# Editing a minibinder against the phosphatase KdsC

The target is KdsC, a 3-deoxy-D-manno-octulosonate 8-phosphate phosphatase from Cycloclasticus; the sequence shown may cover just one domain.

Target sequence: MIELTDDFQQRAQDIRCVIFDVDGVLTDGKLFFDLKGNEYKSFHAQDGQGLKLLQQNGIDVAVISGRSSPLVEQRMKNLGVTNIYQGQENKTAAFNHLLKKLNITPNQVAHVGDDLPDLALMTRTRLAIAVKDANPSILGYCQGQTERLGGHGAAREVCDTILSIQDKLTPSVQLFCDT

The binder is a 76-residue miniprotein.

Starting design: REIVLAFEDARGREHYLWAVFDDDGDITALIKDSDVDLYIIIEHDDDGNVTFFIYEADGDDYDLIAEFDLDDDDVR

A model of the two together, with the target as the first chain:
Amino acid sequence: MIELTDDFQQRAQDIRCVIFDVDGVLTDGKLFFDLKGNEYKSFHAQDGQGLKLLQQNGIDVAVISGRSSPLVEQRMKNLGVTNIYQGQENKTAAFNHLLKKLNITPNQVAHVGDDLPDLALMTRTRLAIAVKDANPSILGYCQGQTERLGGHGAAREVCDTILSIQDKLTPSVQLFCDT
Amino acid sequence: REIVLAFEDARGREHYLWAVFDDDGDITALIKDSDVDLYIIIEHDDDGNVTFFIYEADGDDYDLIAEFDLDDDDVR
């Protein structure tokens, strides 16, 4: 589990939106193509449940990716995620659009990333979190790092951690027991 | 490990998908013998289960045409 420093916990209390990068965060970063160049992606089931739990607790979920893939759009739609920004050469423009759409400030946003392109958002958001296998060069800009690998539960770990800090995880679990 | 998945498209044609997994159960290759563009989402979990969701494009939409649930014994 992410190390819960006082600083991390204080920042996590403010969060109302979590932005995930896709490749290397929701996936393990591997790119696979068939013989005809068709792409496929591998996602983690527990990550998907975590993204659902965030939304069920009133925390908005977004993805902002430099790459564009119909697989990402389909996966996010299946999870109920509507804030989908792909093909973003300038992630800051997508971020500003998201803030206006959701009527939130940067102090209410967490960003989960793995590599140098994520620094644009990590330096602009309240809570920057690196996955376990992130590029070491970004760690100095992050308030926390997951113990789970990208594409192998790192996103779920972030979801559970934020919900736990906000006192929302236990009620969510109890609701599944009562229904 | 090699697993062959068979399914039908919206026109009733049968397709085959070869999935190759390494010793850790991670997919390393996915090969189809088809002219139809397929969009494949793979979902895995901590228990070694793997699910394939196979979509066919229909204009701007994607229709789910097949789903396969595999477990750890299947992929390792």
């Amino acid at each position: 589990m992410i190390e819960l420093t006082d600083d991390f916990q204080q920042r996590a209390q403010d969060i109302r939106c979590v932005i995930f990068d896709v490749d290397g965060v929701l996936t393990d970063g591997k790119l696979f193509f068939d013989l005809k160049g068709n792409e496929y992606k591998s996602f983690h089931a527990q990550d998907g449940q975590g993204l659902k739990l965030l939304q069920q607790n009133g925390i908005d979920v977004a993805v902002i990716s430099g790459r564009s893939s119909p697989l990402v759009e389909q996966r996010m739609k299946n999870l109920g995620v509507t804030n989908i920004y792909q093909g973003q050469e300038n992630k800051t423009a997508a971020f500003n659009h998201l803030l206006k759409k959701l009527n939130i400030t940067p102090n209410q946003v967490a960003h989960v990333g793995d590599d140098l392109p994520d620094l644009a958002l990590m330096t602009r958001t309240r809570l920057a979190i690196a996955v376990k296998d992130a590029n070491p060069s970004i760690l100095g800009y992050c308030q926390g790092q997951t113990e789970r690998l990208g594409g192998h539960g790192a996103a779920r770990e972030v979801c559970d951690t934020i919900l736990s800090i906000q006192d929302k995880l236990t009620p969510s679990v109890q609701l599944f027991c009562d229904t | 490990r090699e697993i062959v998945l068979a399914f039908e498209d919206a026109r009733g044609r049968e397709h085959y998908l070869w999935a190759v997994f390494d010793d850790d159960g991670d997919i390393t290759a996915l090969i189809k013998d088809s002219d139809v563009d397929l969009y494949i989402i793979i979902e895995h979990d901590d228990d070694g289960n793997v699910t394939f969701f196979i979509y066919e494009a229909d204009g701007d939409d994607y229709d789910l045409i097949a789903e396969f649930d595999l477990d750890d014994d299947d992929v390792r």

The site on the target centres on a strand running from Glu39 to His44, followed by the helical Ala45 and Gln46. Nearby, a helix presents Pro70, Leu71, Gln74, Arg75, Lys77 and Asn78, while loops supply Asp34, Lys36, Gly37, Asn38, Arg148, Gly151 and His152. The binder lays its fourth strand along the target's strand.

All structures and effects on binding here are a prediction model's estimates, presumably reasonable but never measured. Each variant is made from and compared with the reference, the best design so far, which begins as the starting design. Edits always refer to binder residues.

## Variant 1

What happens when I27L, L30A, D45H and Y62A are made together?

Result: The variant ranks worse, and the reference stays. In the reference, binder Ile27 (in a loop) and Leu30 (strand 3) rest against target Tyr40, binder Tyr62 (strand 6) lies on target Pro70, and binder Asp45 (strand 4) only grazes the target. The variant has no reliable predicted placement, so its contacts cannot be read. The two alanines may remove useful hydrophobic surface, but no single edit can be blamed.

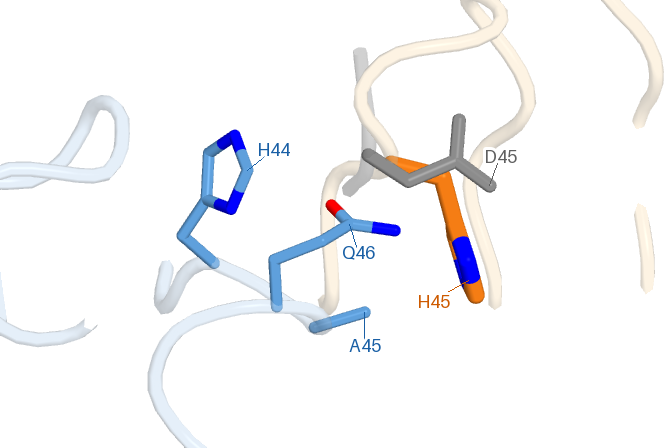
D45H beside target His44, Ala45 and Gln46, with the old side chain gray, the new one orange and target residues blue. Each close-up shows one of several predicted models, with close polar atoms joined by dashes; the text goes by what most predictions agree on, which may be fewer bonds.

## Variant 2

How does D45E, a lengthened acid on strand 4, fare alone?

Result: It is predicted to weaken binding and is dropped. Binder Asp45 brushes target His44, Ala45 and Gln46, and with glutamate the complex becomes uncertain. Such light contacts do not explain the loss. Perhaps a larger side chain fits poorly here, which would also agree with the histidine in variant 1.

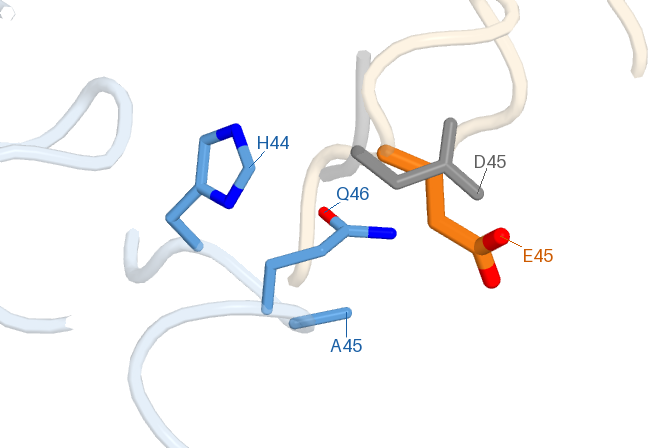
D45E with target His44, Ala45 and Gln46.

## Variant 3

What does E43D, a shortened acid on the same strand, do?

Result: Computed binding goes down, so glutamate stays. Binder Glu43 packs against target Ala45 and Arg75 and forms a salt bridge with that arginine. The aspartate variant cannot be positioned with confidence. It keeps the charge but is one carbon shorter, suggesting that reach matters.

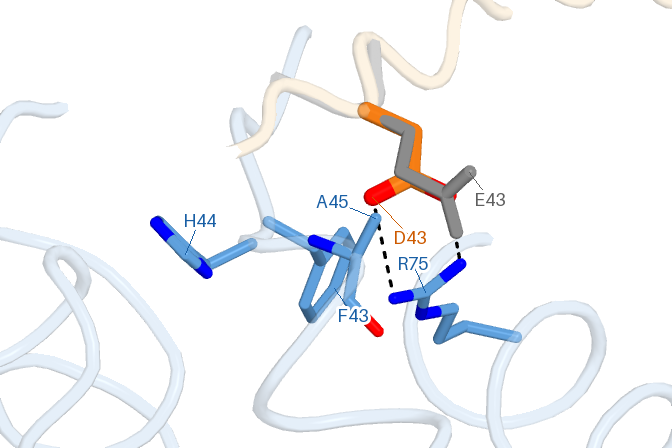
E43D with target Phe43, His44, Ala45 and Arg75.

## Variant 4

What about a small, neutral side chain there, with E43S?

Result: This variant is inferior by the score and is set aside. Again no trustworthy arrangement emerges. Serine has neither the charge to pair with target Arg75 nor the length to pack as glutamate does, and either shortfall could contribute.

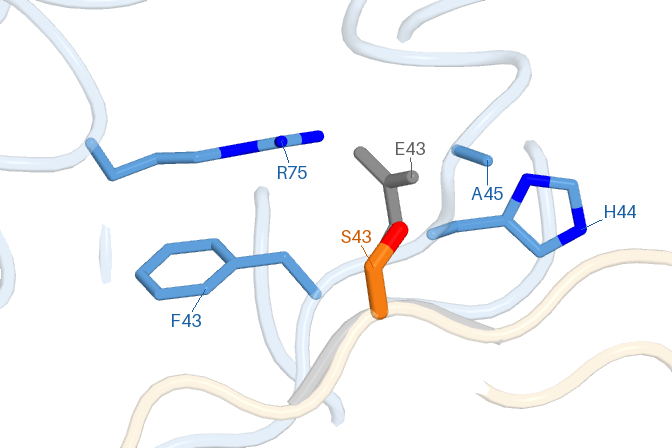
E43S with target Phe43, His44, Ala45 and Arg75.

## Variant 5

Does L30I, on strand 3, change the prediction?

Result: It ranks about the same, and the reference keeps leucine. Both binder side chains lie against target Tyr40. They are equally large and similarly hydrophobic, and the aromatic ring apparently accepts either branching pattern.

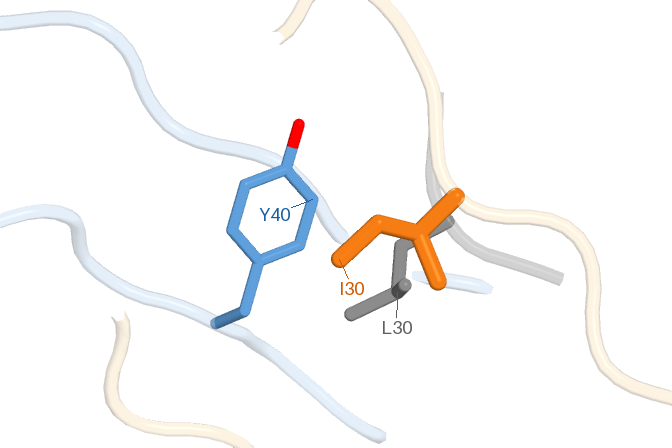
L30I with target Tyr40.

## Variant 6

What follows from E43P in strand 4?

Result: The edit is expected to hurt and is not kept. The binder's placement is unresolved. Proline cannot reproduce the reach or the salt bridge of binder Glu43 to target Arg75. It also lacks a backbone NH and may distort the strand that pairs with the target.

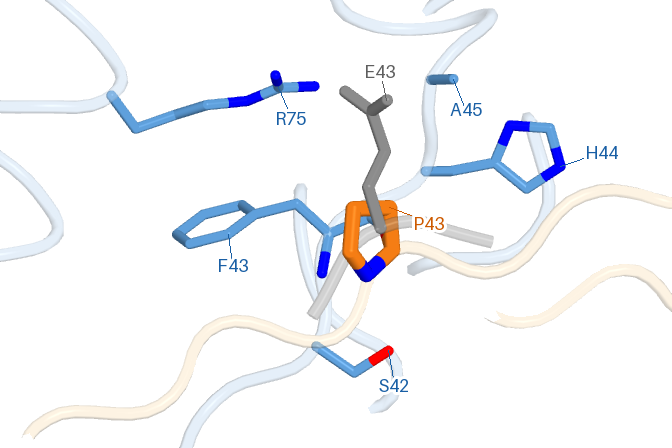
E43P with target Ser42, Phe43, His44, Ala45 and Arg75.

## Variant 7

How does H44S, one position along, compare?

Result: Computed binding is essentially unchanged, and histidine stays. The side chain of binder His44 packs against target His44 and His152 and hydrogen-bonds to the backbone of target Phe43 and Gly151. Serine gives these up, but keeps the backbone-to-backbone bonds with target Phe43 and Ala45 and adds a backbone hydrogen bond to target His44. The main chain seems to matter more here than the ring.

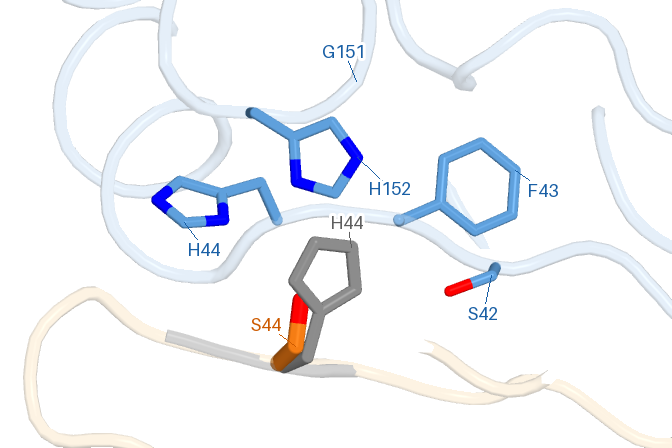
H44S with target Ser42, Phe43, His44, Gly151 and His152.

## Variant 8

What is the effect of I65V on strand 6?

Result: The variant is about level by the score and is not adopted. Neither isoleucine nor valine at binder position 65 makes lasting contact with the target, so removing a methyl group plausibly goes unnoticed.

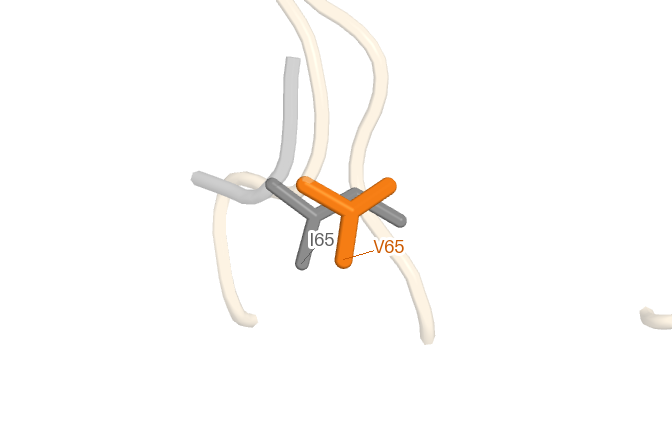
I65V, with no target residue close enough to be drawn.

## Variant 9

And the same substitution in a loop, I27V?

Result: Predicted binding holds roughly steady, and the reference is unchanged. Binder Ile27 touches target Tyr40, whereas the shorter valine has no consistent partner. That contact looks dispensable, perhaps because binder Leu30, Ile40 and Ile42 also pack against the tyrosine.

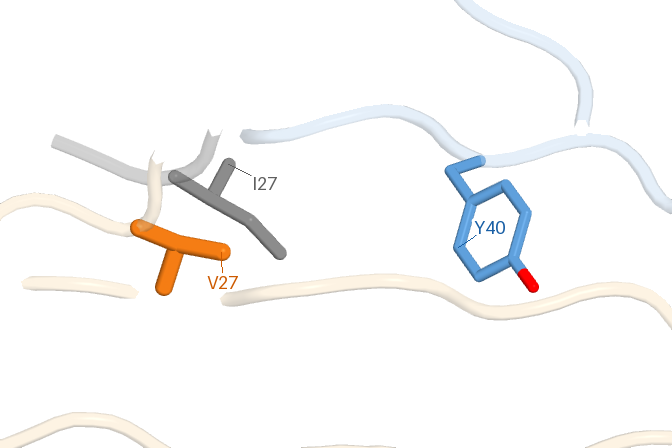
I27V with target Tyr40.

## Variant 10

What does the loop edit D37E bring?

Result: It is expected to make little difference and is left out. Both acids at binder position 37 only skim target Asn38. The charge is the same, and the added length finds no new partner.

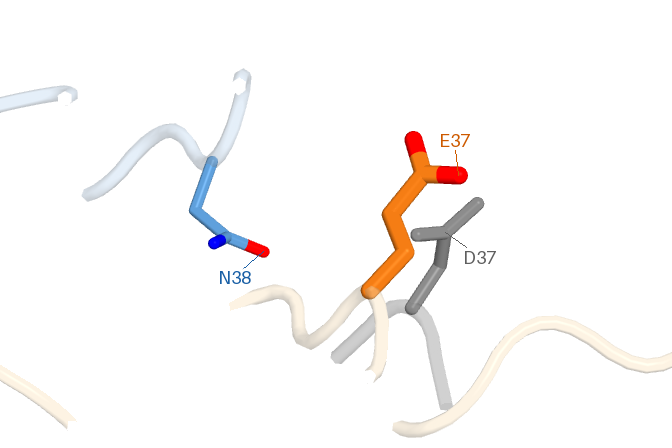
D37E with target Asn38.

## Variant 11

How does T28R, adding a positive charge to strand 3, turn out?

Result: The ranking hardly moves, so threonine remains. Binder Thr28 lies at the fringe of target Phe32 and Tyr40, and arginine makes no persistent target contact. The long side chain probably points into solvent.

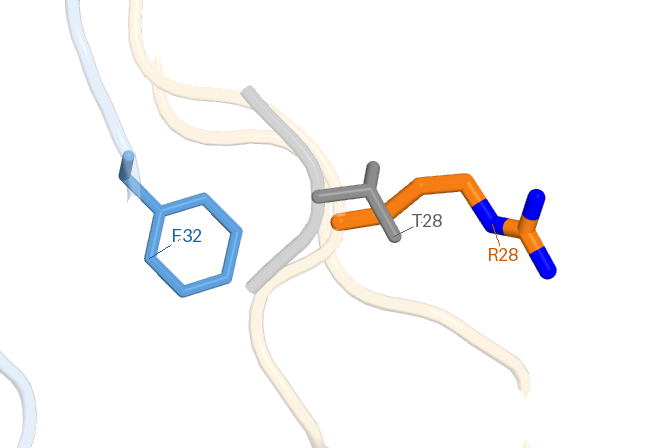
T28R with target Phe32.

## Variant 12

What happens with K32V, removing a positive charge from strand 3?

Result: It is predicted to strengthen binding greatly and becomes the reference. Binder Lys32 forms a salt bridge with target Asp34 and packs against target Asn38. Valine keeps only the packing, so its own contacts do not explain the gain.

An exposed salt bridge is often worth little, and valine favors strand geometry, so it may steady this edge of the binder. Consistent with that, the new reference shows binder Ile40 pairing its backbone with target Glu39 and Lys41, and binder Asp37 resting on target Gly37.

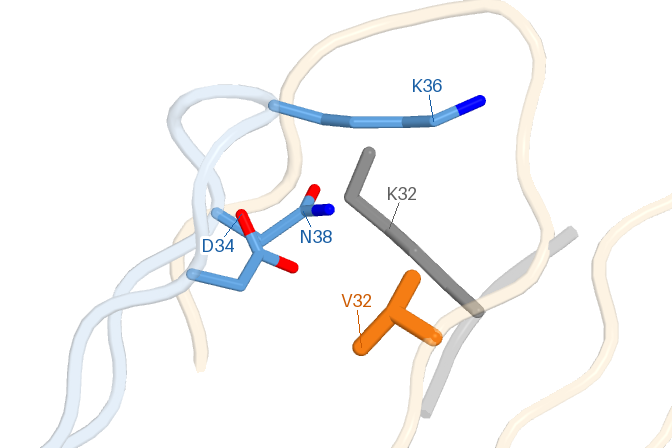
K32V with target Asp34, Lys36 and Asn38.

## Variant 13

What do A29R, D37K, I40V and I41M do in combination?

Result: The variant is superior by the score, and all four edits are carried forward. On strand 3, binder Arg29 only grazes target Tyr40, as alanine does. In the loop, binder Lys37 retains the contact with target Gly37. On strand 4, binder Val40 preserves the backbone pairing and the packing against target Tyr40. Binder Met41 still meets target Phe43, Gln74 and Arg75, but loses isoleucine's contact with target Leu71.

These contacts offer no clear explanation. Flexible methionine may fit better between the target's strand and helix, or the acidic binder may benefit from less negative charge, but no edit is tested alone.

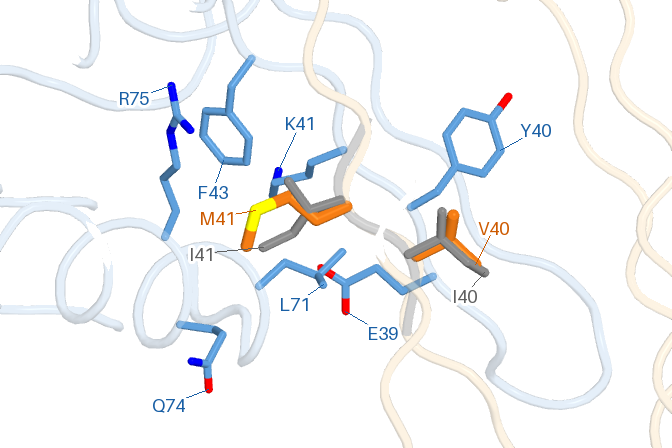
I41M and I40V with target Glu39, Tyr40, Lys41, Phe43, Leu71, Gln74 and Arg75.

## Variant 14

How does Y62L, on strand 6, affect the design?

Result: Computed binding goes up, making this the new reference. Binder Tyr62 packs against target Pro70, while leucine reaches both Pro70 and Leu71. Next door, binder Asp61 gains a salt bridge with target Lys77. A compact aliphatic side chain may nestle against this nonpolar patch better than a ring does, letting strand 6 settle against the helix.

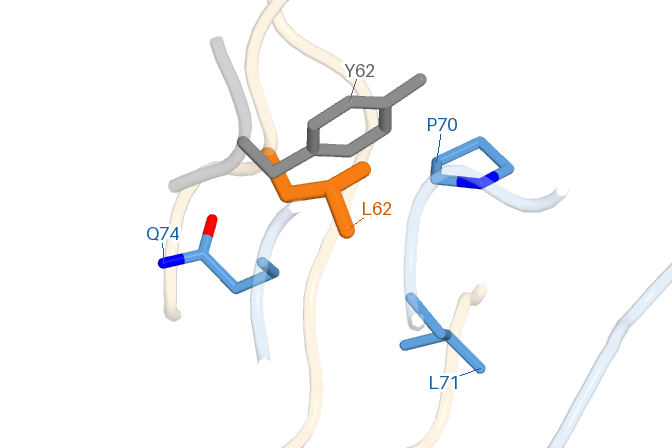
Y62L with target Pro70, Leu71 and Gln74.

## Variant 15

What comes of combining V36H, V40M, E43M and Y55L?

Result: The set ranks worse, and none of it is kept. Binder His36, in a loop, only brushes target Asn38, as valine does. Binder Met40 keeps its backbone pairing and Tyr40 contact and also reaches target Asn38. Binder Met43 packs against target Phe43, His44, Ala45 and Arg75 but cannot form the salt bridge. On strand 5, binder Tyr55 lies against target Gln74, whereas leucine makes only glancing contact with Gln74 and Leu71.

Elsewhere, binder Asp22 and Asp33 gain salt bridges with target Lys30 and Lys36, respectively, and binder Val32 trades packing on target Asn38 for a backbone hydrogen bond. Binder Ile27 slips off target Tyr40, and binder His44 stops packing against target His44. Losing the Arg75 salt bridge is a plausible cause, in line with the other edits at position 43, but the four effects cannot be separated.

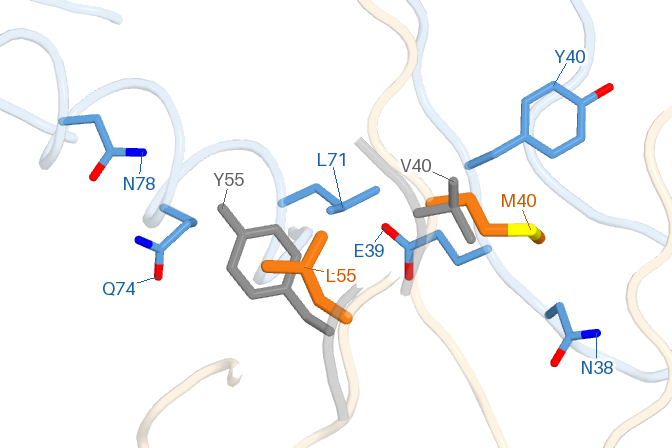
V40M and Y55L with target Asn38, Glu39, Tyr40, Leu71, Gln74 and Asn78.

## The best design

Variant 14 is the best overall, carrying A29R, K32V, D37K, I40V, I41M and Y62L. It ranks far better than the starting design, and its interface is predicted with confidence.

Final design: REIVLAFEDARGREHYLWAVFDDDGDITRLIVDSDVKLYVMIEHDDDGNVTFFIYEADGDDLDLIAEFDLDDDDVR

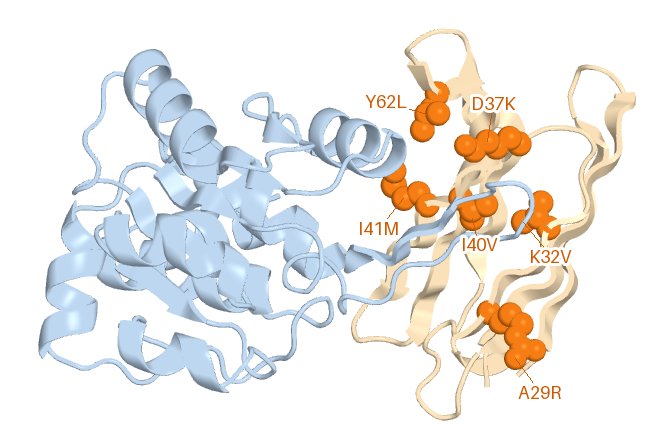
The whole final complex, with the target pale blue, the binder pale orange and side chains that differ from the start as orange spheres.

## What this target wants from a binder

The predictions favor an extended strand, with the backbones of binder Leu38, Val40, Ile42 and His44 pairing along target Glu39 to Ala45. Hydrophobic side chains at binder positions 30, 40 and 42 cover target Tyr40, and binder Met41 packs between target Phe43 and the helix. Position 43 does best with glutamate, which has both the length and the charge for target Arg75.

Around this core, the predictions strongly favor valine over lysine at binder position 32, and prefer leucine to tyrosine at 62, against target Pro70 and Leu71. Binder Tyr39 shares that patch, and binder Tyr55 rests on target Gln74. Binder Asp46 and Asp61 pair with target Arg148 and Lys77, respectively, though neither is tested directly. Binder positions 27, 28, 30, 37, 44 and 65 tolerate the single edits tried.

The predictions argue against aspartate, serine or proline at binder position 43, and against lengthening binder Asp45. They also caution against judging a design by its contacts alone, since the largest computed gain comes with the loss of a salt bridge.